Substitutions in a minibinder against peptide deformylase

The target is bacterial peptide deformylase, the enzyme that removes the formyl group from newly made proteins.

Target sequence: MSILKIIQYPDLRLRRKSIDVTDVKSVKTQKIIENMIETLINADNCGALAATQLDLKDPPSIIVISHAKNPNHDGILCLINPQIIAKEGSAINEEACMSIYPKEIYAKVKRAAKVKVKALNHNGDQIELDATDYFSRCIQHECDHLRGILYIDRLSKSERSRIDKKIANECQVPTIDNDY

The site takes in a helix bearing target I37, E38, I41 and N42, loops around N45 and S66, and a cleft lined by M98, Y134, H141 and E142. The binder has 67 residues, with an N-terminal loop leading into its helices.

Starting binder: NMKRFMRGMSEEDIKQFLRNHIRAAKFVYKDEKKLREAAERIARKYLEVFEEDPELADRIIEEVLSE

All structures are computed, and each change in binding is a model's judgment of the interface, not a measurement.

Trial 1. As long as F27N+I42L is included, the binder is predicted to fall far short of the starting design. Binder F27, in helix 1, lay against target E34 and I37, and binder I42, in helix 2, against target I41. The variant has no reliable pose. Asparagine may cover that surface poorly, but the reshaped side chain at 42 could also matter.

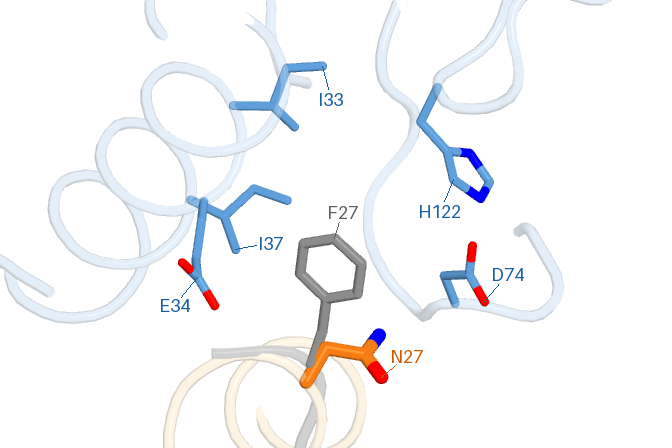
F27N near target E34, I37 and H122, with the old side chain gray, the new one orange and target residues blue. Only one of the repeated predictions is pictured each time, with dashes for its possible hydrogen bonds; the text counts only contacts that most of the models share.

Trial 2. Carrying F5I+K45R, the binder is expected to attach about as firmly as the starting design. In the loop, binder I5 touches target N45 as F5 did and adds a backbone hydrogen bond. Binder K45, in helix 2, bonded to the backbone of target I41, N42 and A43, whereas arginine keeps the bond to I41 and rests on N42. The pose shifts, and binder N1 loses its bond to target N45. The pair is not kept.

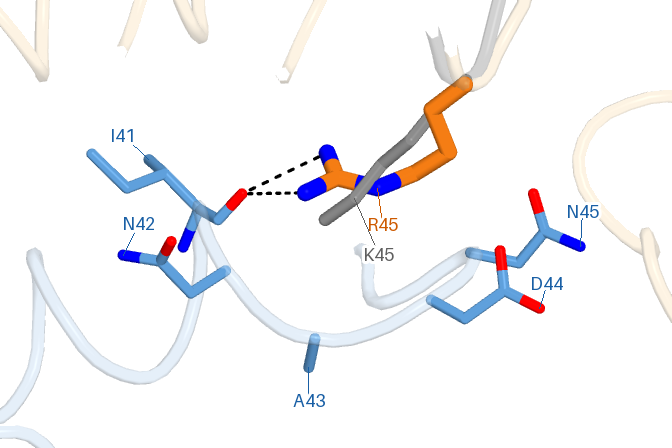
K45R beside target I41, N42 and A43.

Trial 3. In the presence of N1Y+D13E, predicted binding appears essentially unaffected. Binder position 1 leaves target N45 for the cleft, where tyrosine contacts E95, Y134, R137, C138 and H141 and its backbone bonds to G47, A48 and E142. In helix 1, the longer E13 forms a salt bridge with target K69. These added contacts do not explain the flat result, and the starting design stays.

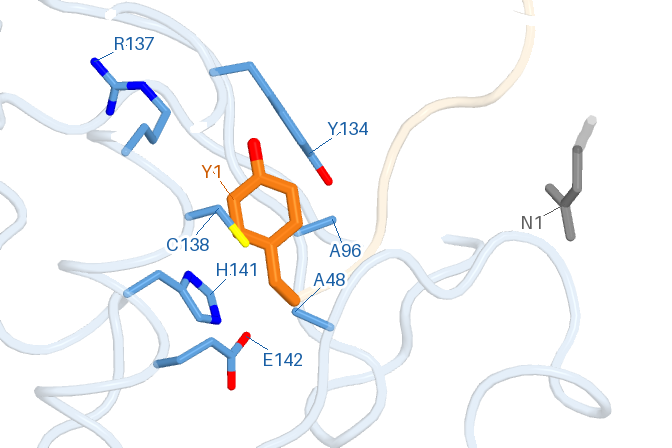
N1Y among target Y134, R137, C138 and H141, with the old binder laid onto the new pose.

Trial 4. It is through F17Y+A24I that the binder is modified, and its predicted affinity falls sharply. In helix 1, binder F17 lay against target S66 and A68, and A24 against target I76. No dependable pose emerges. Both side chains grow, so crowding is a plausible cause.

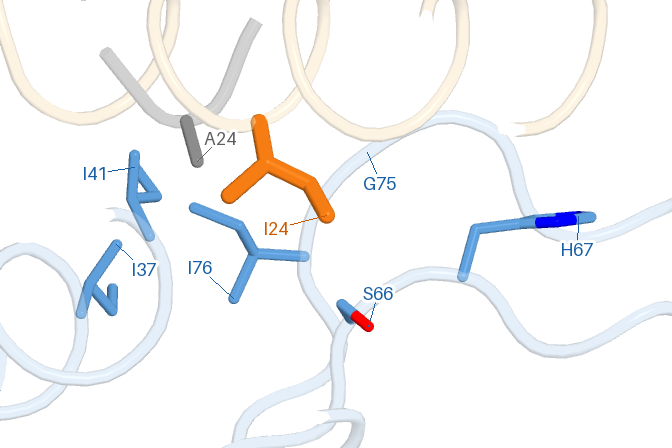
A24I facing target I37, I41 and I76.

Trial 5. As long as N1S+R4G is included, the binder is predicted to outbind the starting design. The pose shifts, and binder S1 moves into the cleft, touching target L49 and M98 and bonding through its backbone to Q53, H141, E142 and H145. Binder G4 gives up arginine's contact with target Y106 and bonds backbone to backbone with N45, while binder M2 pairs with target G47 and A48. Small residues probably let the loop lie close enough for these bonds. This becomes the best design so far.

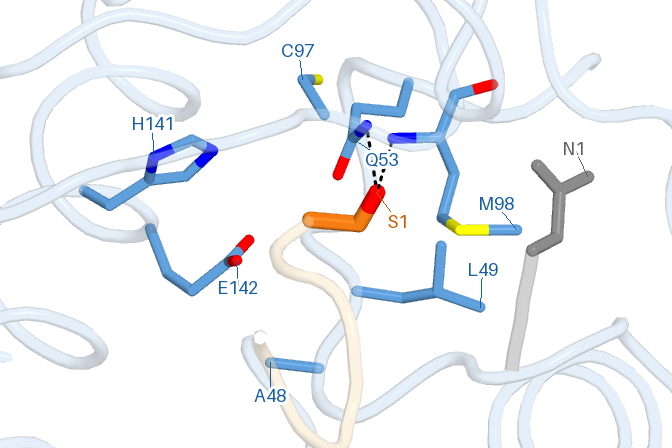
N1S among target L49, Q53, M98, H141 and E142, with the old binder laid onto the new pose.

Trial 6. Carrying H21M+A24G, the binder is expected to attach more firmly than the best design so far. In helix 1, binder M21 loses histidine's hydrogen bonds to target C46 and S66 but still contacts L40 and I41. Binder G24 only grazes target I37, I41 and I76. Flexible, nonpolar methionine may suit this greasy patch, and glycine may leave it room, though their effects cannot be separated. Both are carried forward.

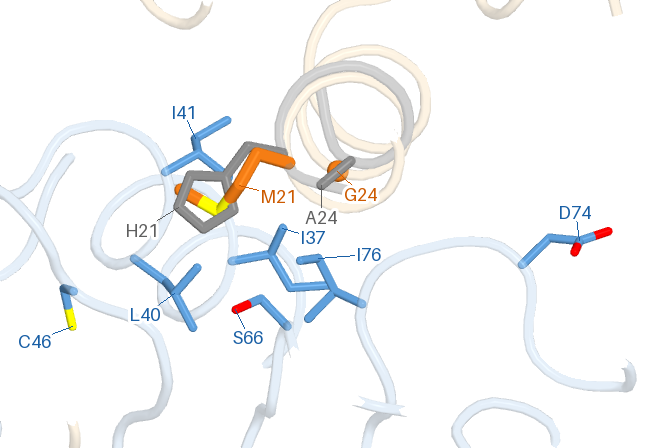
H21M+A24G facing target I37, L40, I41, S66 and I76.

Trial 7. In the presence of F5L+M6V, predicted binding appears enhanced. Both loop side chains shrink, yet binder L5 retains the backbone bond to target N45, and V6 rests on target Y134 as methionine did. The contacts offer no explanation for the gain. Both substitutions join the best design so far.

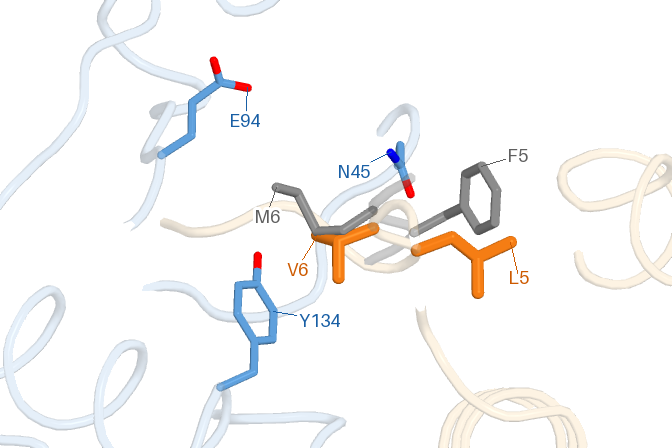
F5L+M6V near target N45, E94 and Y134.

Trial 8. It is through M2L+N20D that the binder is modified, and its predicted affinity falls. Binder L2 keeps methionine's contacts with the pocket formed by target E95, Y134, R137, C138 and H141. In helix 1, D20 bonds to the backbone of target H67 and G75, where asparagine bonded to S66 and G75. Binder V6 loses target Y134, and M21 loses L40. Branching in the pocket or the new charge could be responsible, and neither is kept.

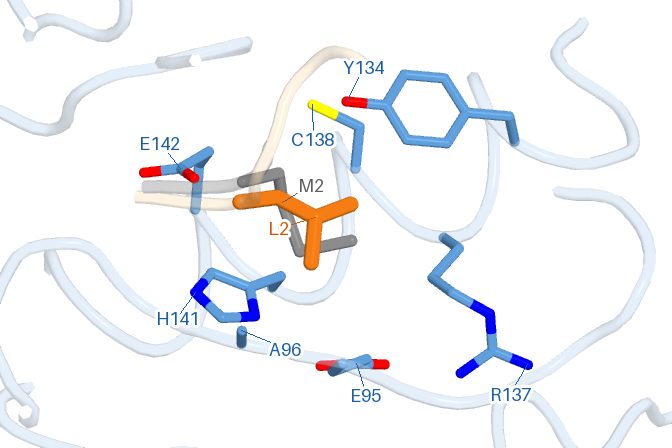
M2L among target E95, Y134, R137, C138 and H141.

Trial 9. As long as S1V+R41M is included, the binder is predicted to trail the best design so far by a wide margin. Binder V1 lacks serine's bonds to target Q53, M98 and H145, and M2 loses its pairing with target G47 and A48. In helix 2, binder M41 settles against target N42, which arginine hardly reached. Branched valine may unseat the loop, although it is not tested alone.

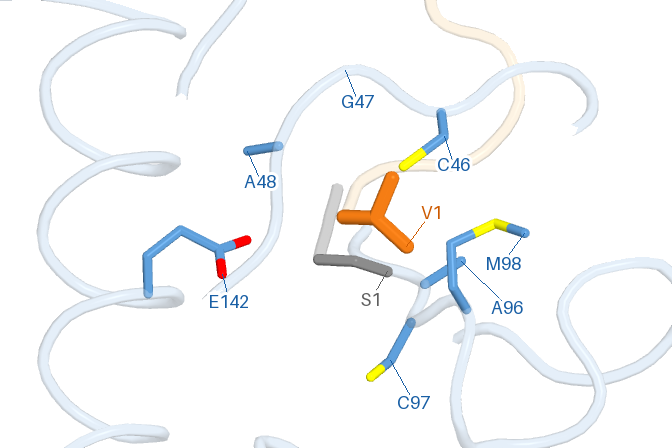
S1V near target G47, A48, C97, M98 and E142.

Trial 10. Carrying F17Y+Y29W, the binder is expected to attach far less firmly. Binder Y17 stays on target S66 and adds a hydrogen bond to the backbone of C46. In the loop after helix 1, W29 contacts target E38 and I41 but loses the tyrosine's hydrogen bonds to E38 and N42. Losing that hydroxyl is a plausible cost, though F17Y was also part of the steep decline in trial 4.

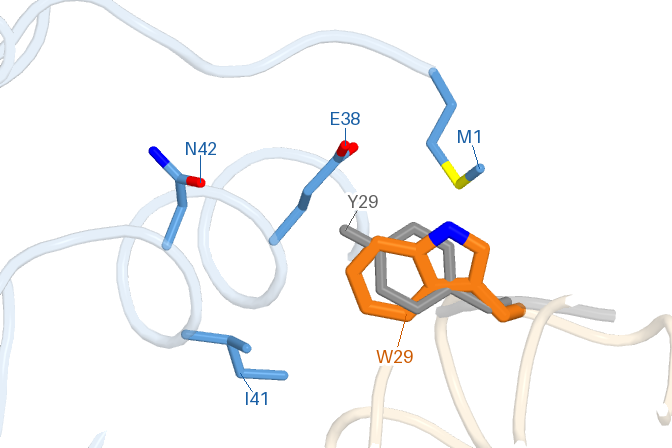
Y29W beside target E38, I41 and N42.

Trial 11. In the presence of S1Q+G24L, predicted binding appears greatly diminished. Binder Q1 gains contact with target C46, A48 and C97 but loses serine's bonds to Q53 and M98. Binder L24 presses on target I37, I41 and S66, where glycine left space. The backbone bonds from binder M2, K3 and G4 to target A48, Y134 and N45, respectively, are weakened in number or lost, suggesting that added bulk displaces the loop.

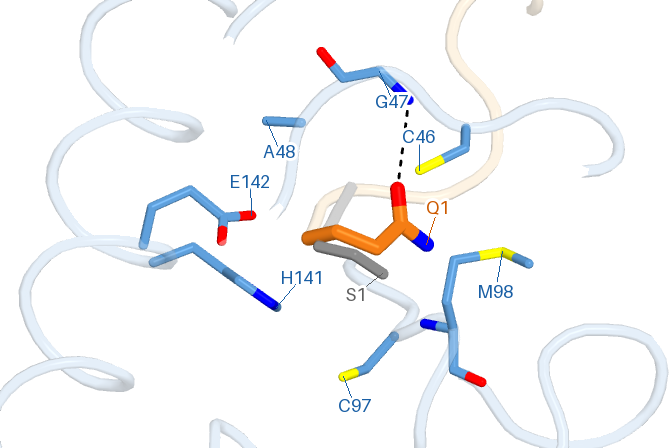
S1Q among target C46, A48, C97 and M98.

Trial 12. It is through M21F+Y29R that the binder is modified, and its predicted affinity drops steeply. Binder M21 lay on target L40 and I41, and Y29 bonded to target E38 and N42. The variant cannot be placed with confidence. A rigid phenyl ring may fit less readily than methionine, or arginine may not reproduce the tyrosine's geometry despite the nearby acid.

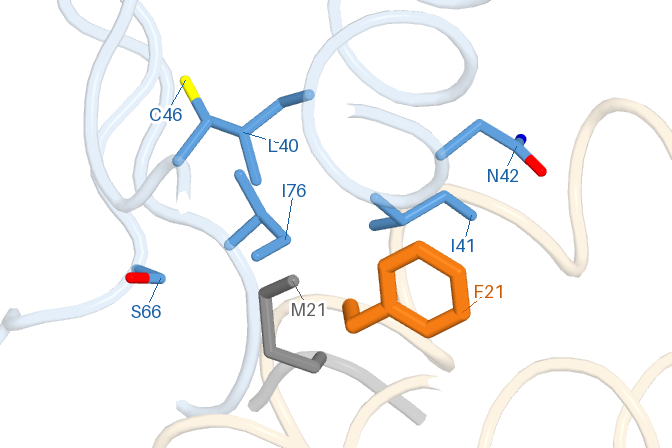
M21F near target L40, I41 and S66, with the variant laid onto the earlier design's pose.

Trial 13. As long as S1Q+G24Y is included, the binder is predicted to do far worse than the best design so far. Binder Y24 reaches well beyond glycine, contacting target I37, L40, I41 and I76 and bonding to the backbone of I65 and L77. Binder Q1 retains a bond to target Q53 but loses serine's bond to M98. The same loop backbone bonds disappear as in trial 11, which could reflect either the shared glutamine or bulk at 24.

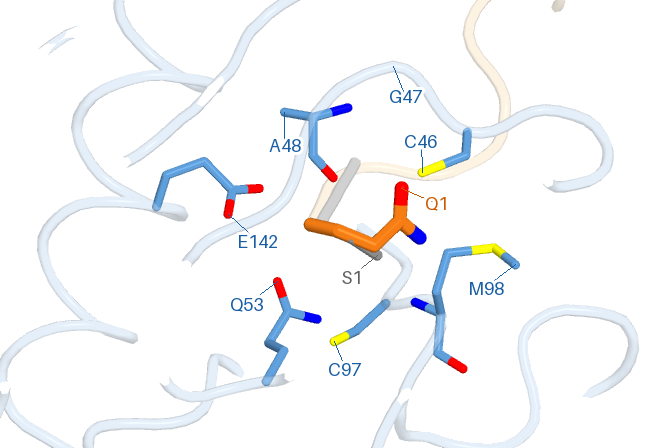
S1Q near target C46, Q53, C97 and M98.

Trial 14. Carrying V6W+Y46S, the binder is expected to attach less firmly. Binder W6 rests on target Y134 as valine did, finding no new partner. In the loop after helix 2, binder Y46 covered target N45, whereas serine makes no lasting contact. The missing ring may account for the decline, though tryptophan's size could contribute.

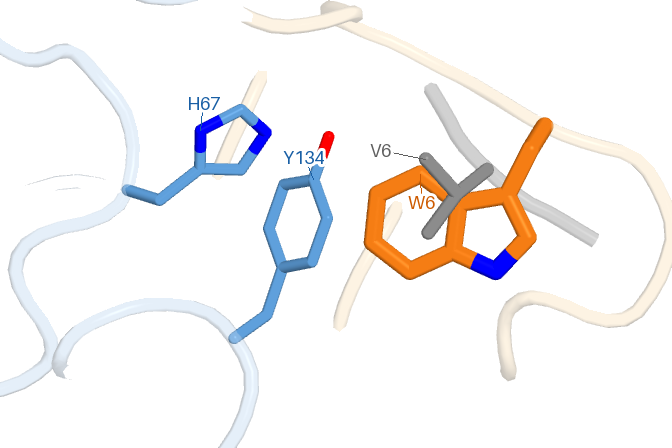
V6W beside target H67 and Y134.

Trial 15. In the presence of G4Y+K45W, predicted binding appears much diminished. Binder Y4 keeps glycine's bonds to target N45 and adds contacts with C46, G47, S66 and Y134, but neighboring K3, L5 and V6 lose interactions with target Y134 or N45. Binder W45 lies on target D44 and N45, giving up lysine's bonds to the backbone of I41, N42 and A43. Those carbonyls, at the end of a target helix, probably prefer a positively charged donor. Neither substitution is kept.

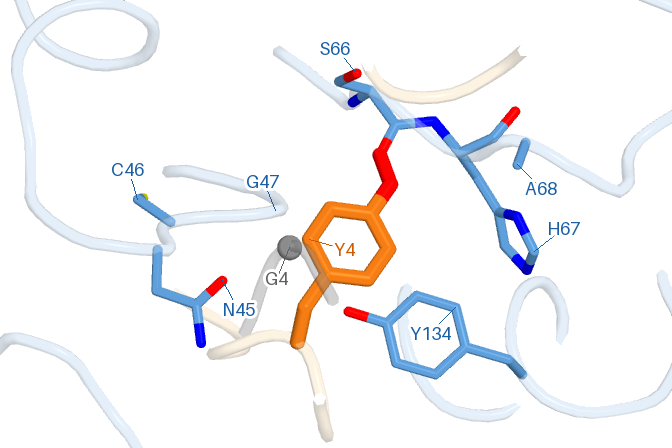
G4Y among target N45, C46, G47, S66 and Y134.

The best design overall comes from trial 7 and carries N1S+R4G+F5L+M6V+H21M+A24G. Its interface is modelled with confidence, and it is predicted to bind far better than the starting design.

Final binder: SMKGLVRGMSEEDIKQFLRNMIRGAKFVYKDEKKLREAAERIARKYLEVFEEDPELADRIIEEVLSE

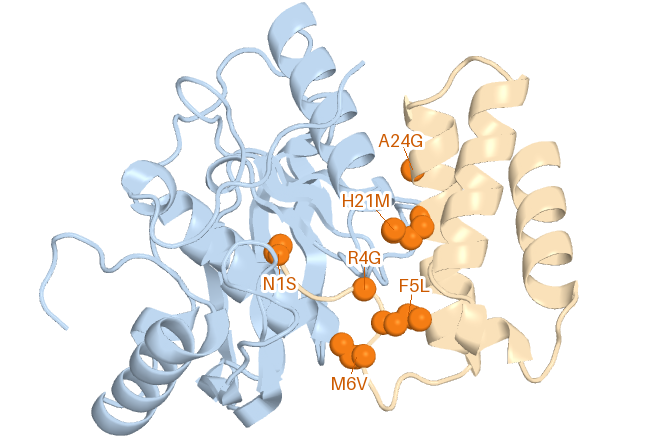
The final complex, with the target pale blue, the binder pale orange and the side chains that differ from the start as orange spheres.

Because substitutions came in pairs, preferences at single positions are inferences. The predictions favor an N-terminal loop held in the target's cleft largely by backbone hydrogen bonds. Binder position 1 suits a small, polar serine near target Q53 and E142, and position 2 a methionine beside target Y134 and H141. Glycine at binder 4 and moderate aliphatic side chains at 5 and 6 complete the loop.

Along helix 1, the predictions favor binder F17 against target S66, neutral N20 by G75, flexible M21 on L40 and I41, minimal bulk at 24, and aromatic F27 on I37. Further along, they favor binder Y29 donating and accepting hydrogen bonds at target E38 and N42, a basic residue at binder 45, and binder Y46 over target N45.

They argue against enlarging binder positions 4 or 24, putting valine or glutamine in place of S1, or replacing Y29. Extra side-chain contacts repeatedly accompany weaker predicted binding when the loop's backbone bonds are lost along with them.